The target is an SRPBCC family protein from the Terrabacteria group: MVDFSYSTETDINASPQAIFDIVSDLTRHPELAGSDEIKSVTQAPAGAVKAGTQIHADETVVMGDGSTMDLTADSIVVTYDPPKSFSWIVNPALPEQVRRMQWWFNLSSQDGGTKVVHEVEIDWGDIQHEMLIGLRDNYEQIRAGVVRSGMDKTLENLQRIAGA

The starting binder is a nanobody, numbered sequentially along its chain: QVQLQESGGGLEQPGGSLRLSCATSGVSFSRSLIGWYRQAPGKQRELVATFLLGGITKYADFVEGRFTISRDNAKNTVYLQMNGLRPEDTAVYYCHALVFGYSDKSGAEYWGQGTQVTVSS

Co-folded model of the target and the binder:
């Protein structure tokens, strides 16, 4: 059961293939992601991105006291359907975290350009970690706004990158 | 680097009070779930009380209104005021932090060394 979802969209004056090439290029995710905290992304295996490609992201989080913390995130590409759809599932760093957190870019032709839909779904599943249960039960009050804002910013970044 | 240091444990009588402190460094209260767990001999570690993001608090049912979590942002310290202590509250109490990245794509879990609370009968 999906516990949280969000969808945001924009129209971009570029072809679906041009946009697909940007969002599926994992090395561009630090530039693209609305968080501004992703420092680098690598993939395994090297070479062409495809379904099953593993994603490793290094992040630097700026803390409230000005100090920094280095974190990592791992994901797996699950949809690679150029020029229409690209998705990945996040594998959380902690055991027994969310069952499925999945992100998409879905593209369609529209009036000489592309309609880009950016989506997230979170299925928490049967988590047992008390702190994560607290986050799930209060997600709308705690995290949802930050996630929505970051996703909207990602589309702003994509417009900028695609227009360069 | 995240560091968590507990203090304030000790020996008390039933019905007594203790105040635990957790000095934190390298932790942002705006991006972290920070709180208290305890572990009694032979038992699994269990949540006592925590701050969630946004300043929301959560208490275990066994607390029954006896404990209060608080924080002093200027001192980077989280407190657990423990009143109405019972022998079953005897445990090592741990400060715990779960720190998130922006998109929930990453997180890290940190534990202090623990402080012993003993309630005699």
């Amino acid at each position: 059961m999906v516990d949280f979802s969000y969808s945001t969209e924009t129209d971009i004056n570029a072809s679906p293939q041009a946009i697909f090439d940007i969002v599926s290029d994992l090395t561009r995710h630090p530039e693209l992601a609305g968080s501004d905290e992703i420092k680098s992304v690598t993939q395994a295996p090297a070479g062409a991105v495809k379904a099953g490609t593993q994603i490793h992201a290094d992040e630097t989080v700026v803390m409230g006291d000005g100090s920094t913390m280095d974190l990592t995130a791992d994901s797996i590409v699950v949809t690679y359907d150029p020029p229409k759809s690209f998705s990945w599932i996040v594998n959380p760093a902690l055991p027994e975290q969310v069952r499925r957190m999945q992100w998409w870019f879905n593209l369609s032709s529209q009036d000489g350009g592309t309609k880009v839909v950016h989506e997230v779904e979170i299925d928490w599943g049967d988590i047992q970690h008390e702190m994560l249960i607290g986050l799930r039960d209060n997600y709308e009050q705690i995290r949802a706004g930050v996630v929505r804002s970051g996703m909207d910013k990602t589309l702003e970044n994509l417009q900028r990158i695609a227009g360069a | 680097q995240v560091q968590l240091q507990e203090s304030g444990g000790g020996l008390e009588q039933p019905g007594g009070s203790l105040r635990l402190s957790c000095a934190t460094s390298g932790v942002s209260f705006s991006r972290s779930l920070i709180g208290w767990y305890r572990q009694a001999p032979g038992k699994q570690r269990e949540l006592v009380a925590t701050f969630l993001l946004g300043g929301i608090t959560k208490y275990a049912d066994f607390v029954e209104g006896r404990f209060t979590i608080s924080r002093d942002n200027a001192k980077n310290t989280v407190y657990l005021q423990m009143n109405g202590l019972r022998p079953e509250d005897t445990a090592v109490y741990y400060c715990h932090a779960l720190v998130f990245g922006y998109s929930d794509k990453s997180g890290a879990e940190y534990w202090g060394q623990g402080t012993q609370v003993t309630v005699s009968s």

The site combines a helical stretch of the target, from Glu130 to Val147, with strands carrying Glu59, Met63, Met69 and Trp103 and loops around Glu37 and Ala93. The nanobody's CDR2 and nearby framework lie against the helical part, while CDR3 reaches between helix and strands. All structures and outcomes here come from computation, and no affinity has been measured.

The first variant, Leu33Phe in CDR1 with Leu53Val in CDR2, scores level with the start. Phe33 extends the leucine's contact with target Met131 to Leu135 and Ile142, while the shorter Val53 keeps target Ile142 but loses Arg143. Gain and loss may cancel, and neither change is kept.

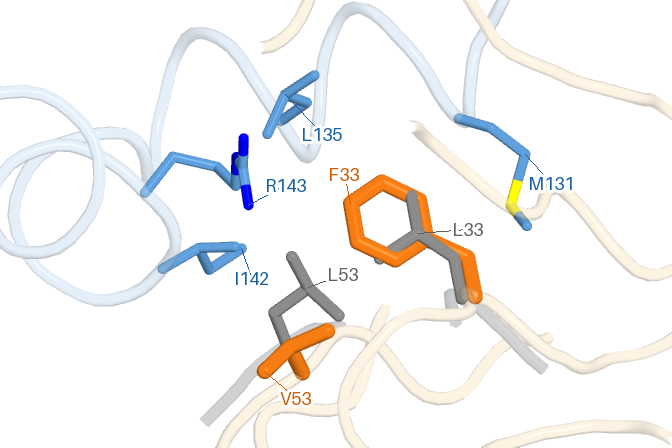
Leu33Phe and Leu53Val beside target Met131, Leu135, Ile142 and Arg143, with old side chains gray, new ones orange and target residues blue. The close-ups each come from a single predicted structure, whose polar contacts are dashed; a bond that most other predictions lack is treated as absent in the text.

With Lys105Phe in CDR3, the modelled interaction gets stronger. The lysine lay against target Val90, whereas the phenylalanine nestles among Pro92, Val98, Met101 and Trp124 and forms a main-chain hydrogen bond with Ala93. These greasy surroundings probably suit a ring better than a charge. This variant becomes the current lead.

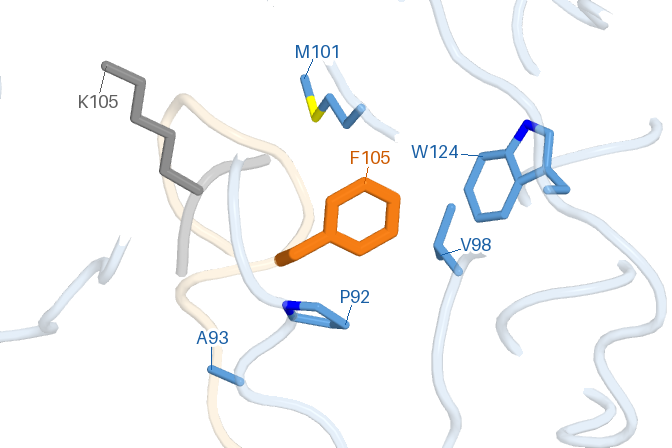
Lys105Phe, with the old binder laid onto the new pose, among target Pro92, Ala93, Val98, Met101 and Trp124.

Val99Phe, also in CDR3, makes no appreciable difference in silico. The ring touches the same target residues as the valine, Met63 and Met69, so the extra bulk finds no new partner. Valine stays.

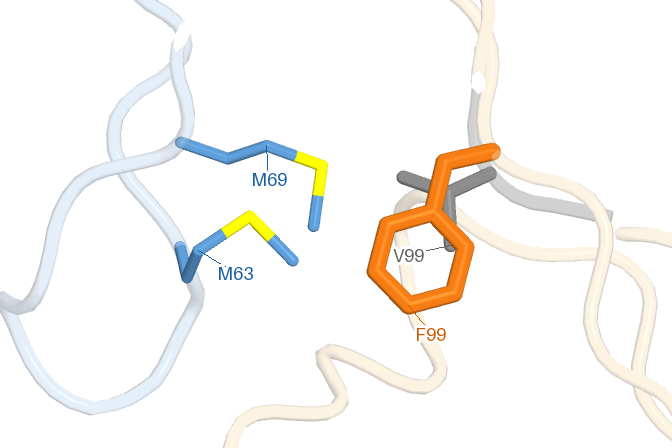
Val99Phe next to target Met63 and Met69.

Combining Leu52Met in CDR2 with Leu98Ala in CDR3 gives a far poorer predicted binder, which cannot be placed reliably. Leu52 had rested on target Gly134, Asn138 and Ile142, and Leu98 on target Leu94. Disturbing either hydrophobic contact could be responsible, and both leucines remain.

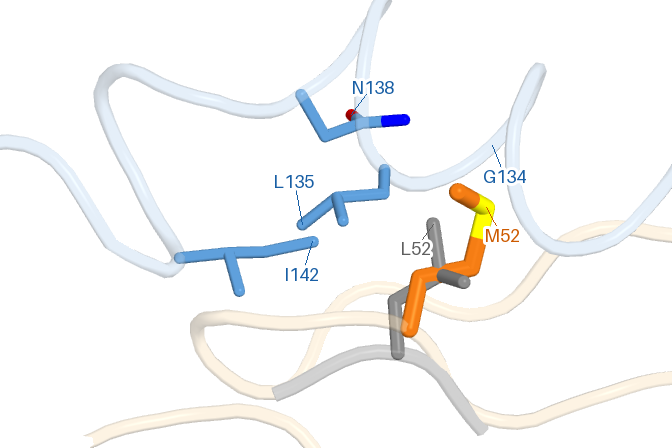
Leu52Met, laid onto the earlier design's pose, near target Gly134, Leu135, Asn138 and Ile142.

Leu52Gly alone scores below the current lead and leaves the binding mode uncertain. Target Gly134 has no side chain, so the helix offers a shallow hollow there for the leucine. A glycine in the binder presumably leaves it empty.

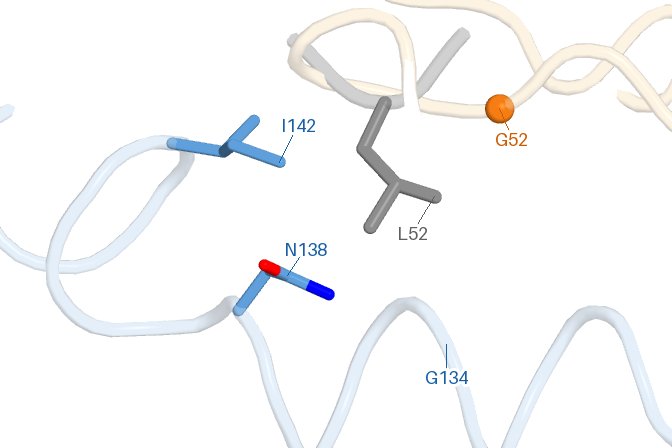
Leu52Gly opposite target Gly134, Asn138 and Ile142.

Gly101Phe in CDR3 underperforms in silico, with no dependable model of the complex. The glycine sits close to target Glu37, Glu59, Val61, Leu71 and Arg143 while making little contact. That partly charged gap may be too tight for a ring, or the loop may need glycine's flexibility.

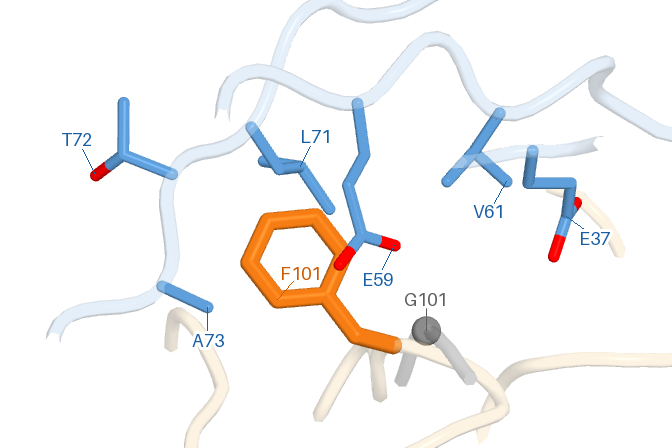
Gly101Phe amid target Glu37, Glu59, Val61 and Leu71.

Gly26Arg in CDR1 together with Leu98Phe is computed to be neutral. Where the glycine only skimmed target Met63, Asp65 and Ser67, the arginine hydrogen bonds to the backbone of Thr68. Phe98 retains target Leu94 and adds Met131. The added contacts bring no net benefit, and the pair is dropped.

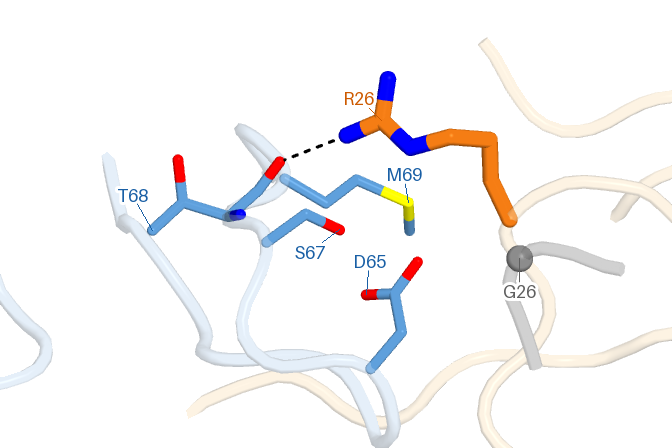
Gly26Arg near target Asp65, Ser67, Thr68 and Met69.

Tyr102Lys in CDR3 outperforms the current lead in silico and replaces it. The tyrosine leaned on target Ser35 and Trp103; the lysine lies along Glu37 and Val146, and its backbone preserves the hydrogen bonds to Glu37 and Arg143. A slimmer, positive side chain may fit better beside the glutamate, although no salt bridge appears.

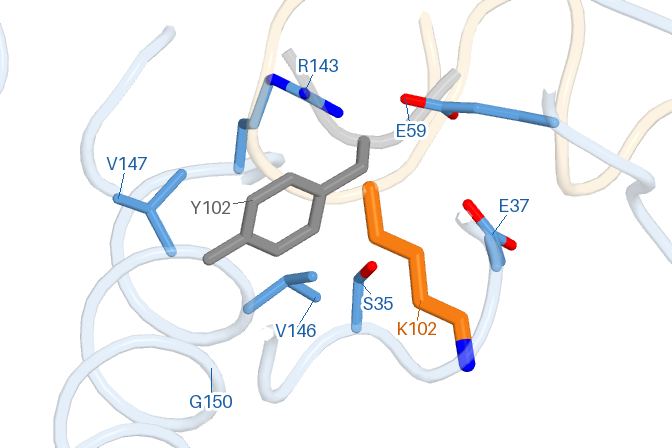
Tyr102Lys among target Ser35, Glu37, Arg143 and Val146.

The modelled interaction gets much weaker with Gly107Trp in CDR3, and the nanobody's position becomes unclear. Gly107 passes close by target Leu71, Thr72 and Ala93, where an indole probably has no room.

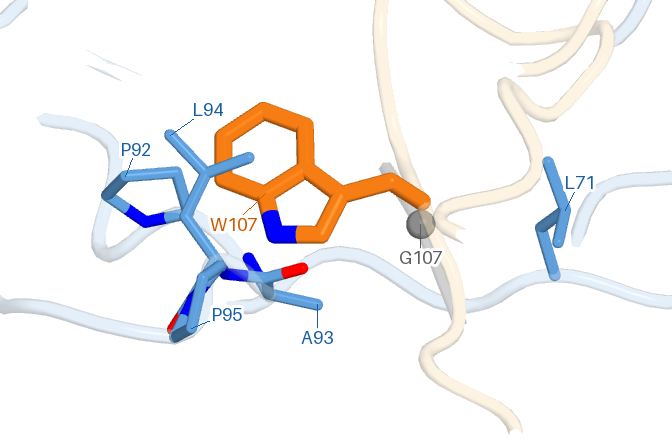
Gly107Trp, laid onto the earlier design's pose, beside target Leu71, Pro92, Ala93 and Leu94.

Leu53Ile with Ala108Asn in CDR3 scores far below the current lead and yields no trustworthy complex. Leu53 had touched target Ile142, and Ala108 grazed Leu71 and Ala93. Since valine was tolerated at 53 in an earlier pair, a larger polar residue at 108 is the likelier problem, but neither change is tested alone.

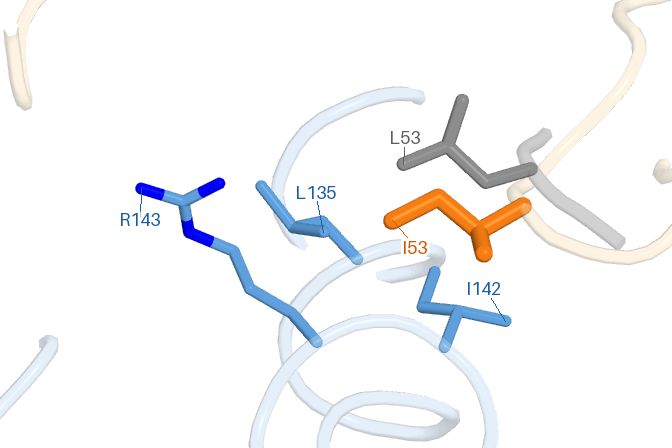
Leu53Ile, laid onto the earlier design's pose, near target Leu135, Ile142 and Arg143.

Gly107Arg is computed to be strongly unfavorable, again without a credible placement. A flexible, charged side chain does no better than tryptophan beside target Leu71 and Ala93, which suggests a limit set by space or backbone shape.

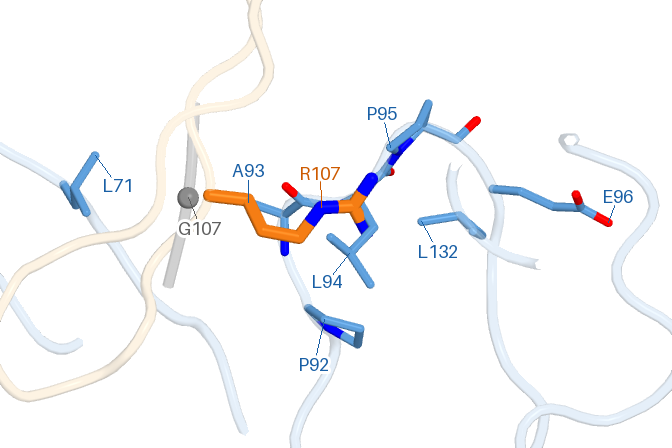
Gly107Arg, laid onto the earlier design's pose, beside target Leu71 and the Pro92 to Glu96 stretch.

Leu53Glu with Ser103Asn in CDR3 leaves the predicted binding essentially unchanged. Glu53 keeps the contact with target Ile142 and gains a salt bridge to Arg143, while Asn103, like the serine, only brushes the target around Ser35 and Arg143. The cost of stripping water from the charges may offset their attraction. Neither change is retained.

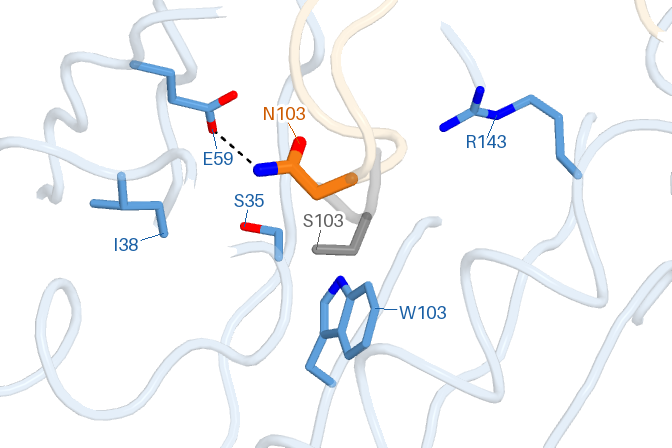
Ser103Asn near target Ser35, Ile38, Glu59, Trp103 and Arg143.

Leu52Arg and Ile56Tyr, both in CDR2, make a much poorer predicted binder whose orientation is unresolved. In the current lead, Leu52 covers target Gly134 and Ile142, and Ile56 meets Asn138 and Gln141. Larger, more polar replacements may not lie as snugly on the helix, though their effects cannot be separated.

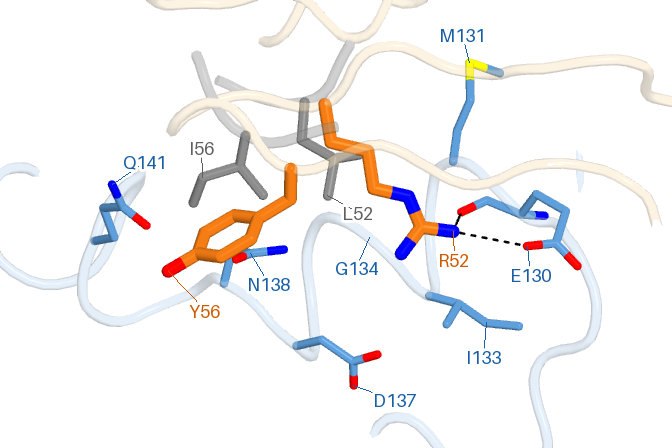
Leu52Arg and Ile56Tyr along target Gly134, Asp137, Asn138 and Gln141.

His96Tyr with Phe100Leu, both in CDR3, scores above the current lead, and both are carried forward. Tyr96 keeps the histidine's contact with target Met131 and reaches His129, touching and hydrogen bonding to it. Phe100 rested against target Arg143, whereas Leu100 sits loosely among Leu71, Leu94, Leu135 and Arg143. Either the longer reach at 96 or reduced crowding at 100 could account for the gain.

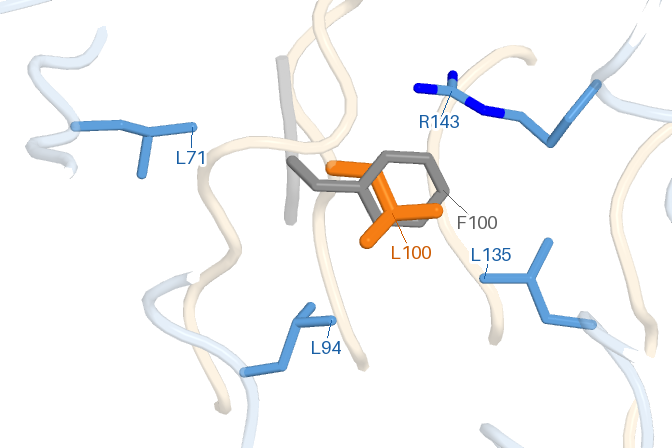
Phe100Leu among target Leu71, Leu94, Leu135 and Arg143.

Leu33Phe, now on its own, underperforms in silico. The ring again adds target Leu135 and Ile142 to Met131, while the binder's Phe105 trades target Trp103 for Trp124. These contacts do not clearly explain the decline, and Leu33 stays.

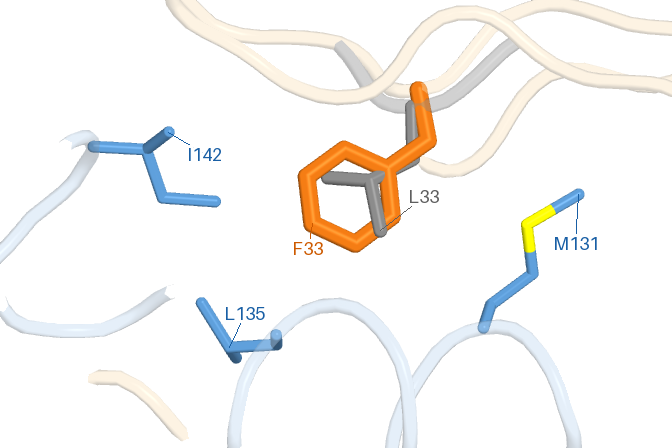
Leu33Phe against target Met131, Leu135 and Ile142.

Val99Ile scores on a par with the current lead and is not adopted. Isoleucine meets target Met63 and Met69 just as valine and phenylalanine do, so this patch seems to accept hydrophobic residues of varied size.

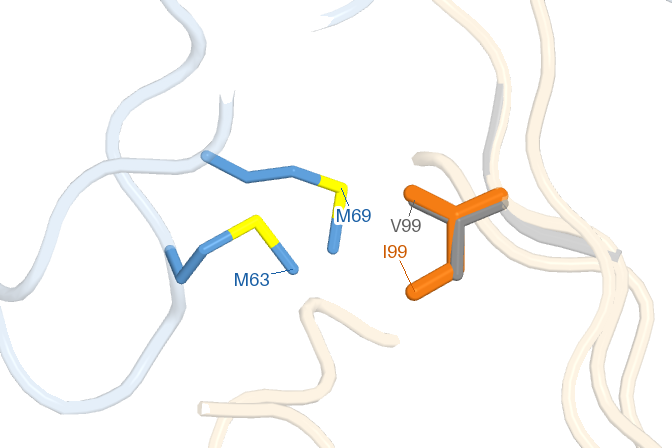
Val99Ile next to target Met63 and Met69.

Lys102Asn with Asp104Thr in CDR3 is a better predicted binder and becomes the current lead. Asn102 still touches target Val146, hydrogen bonds to Arg143, and uses its backbone to engage Glu37 and Glu59. Asp104 made little contact and had earlier sat near the like charge of target Glu59; Thr104 bonds to that glutamate through both side chain and backbone, and contacts Thr72 and Ala73. Replacing repulsion with hydrogen bonds plausibly helps, but the credit belongs to the pair.

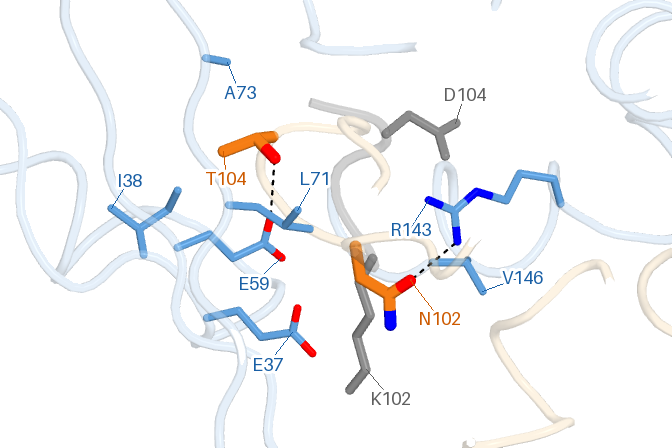
Asp104Thr and Lys102Asn, with the old binder laid onto the new pose, near target Glu37, Glu59, Ala73, Arg143 and Val146.

Gly107Ile makes the modelled interaction far weaker. In the current lead, Gly107 forms a main-chain hydrogen bond with target Ala93. Isoleucine loses it and only grazes Gln97 and Leu132, and the bonds from the binder's Gln1 and Gly26 to target Asp65 and Gly64 also disappear. The side chain seems to push the loop off its track.

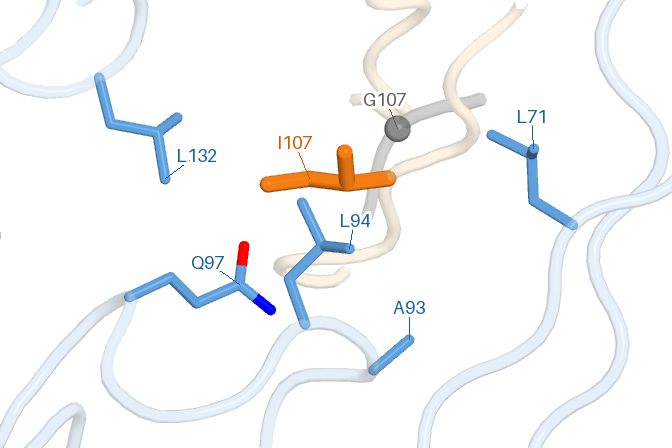
Gly107Ile near target Leu71, Ala93, Leu94, Gln97 and Leu132.

The best design differs from the start by His96Tyr, Phe100Leu, Tyr102Asn, Asp104Thr and Lys105Phe, all in CDR3. It scores far above the start, with a confidently modelled interface: QVQLQESGGGLEQPGGSLRLSCATSGVSFSRSLIGWYRQAPGKQRELVATFLLGGITKYADFVEGRFTISRDNAKNTVYLQMNGLRPEDTAVYYCYALVLGNSTFSGAEYWGQGTQVTVSS

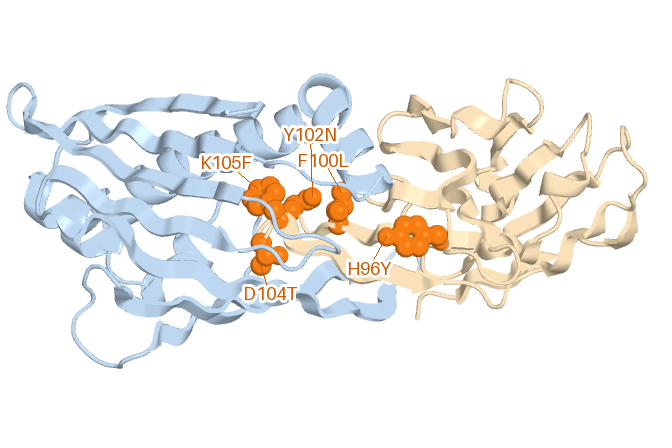
The whole final complex, with the target pale blue, the binder pale orange and side chains that differ from the start as orange spheres.

For this target, the predictions favor an aromatic residue at binder position 105, which ends up against target Met101, Trp103, Arg143 and Val147. They favor neutral hydrogen-bonding residues at 102 and 104, adopted together, to engage target Glu37, Glu59 and Arg143, and likewise the pairing of Tyr96 with Leu100. Along the target helix, they favor keeping Leu33 on Met131, Leu52 over Gly134 and Ile56 by Ile142. Position 53 appears more permissive, and a modest hydrophobic residue at 99 suffices for target Met63 and Met69.

The changes to avoid, by these predictions, are bulk at binder Gly101, loss of the leucine at 52, and above all a side chain at Gly107, where aromatic, charged and aliphatic replacements all score far lower. The models favor a CDR3 whose backbone can lie close enough to hydrogen bond with the target, and extra contacts alone are not enough to improve a design.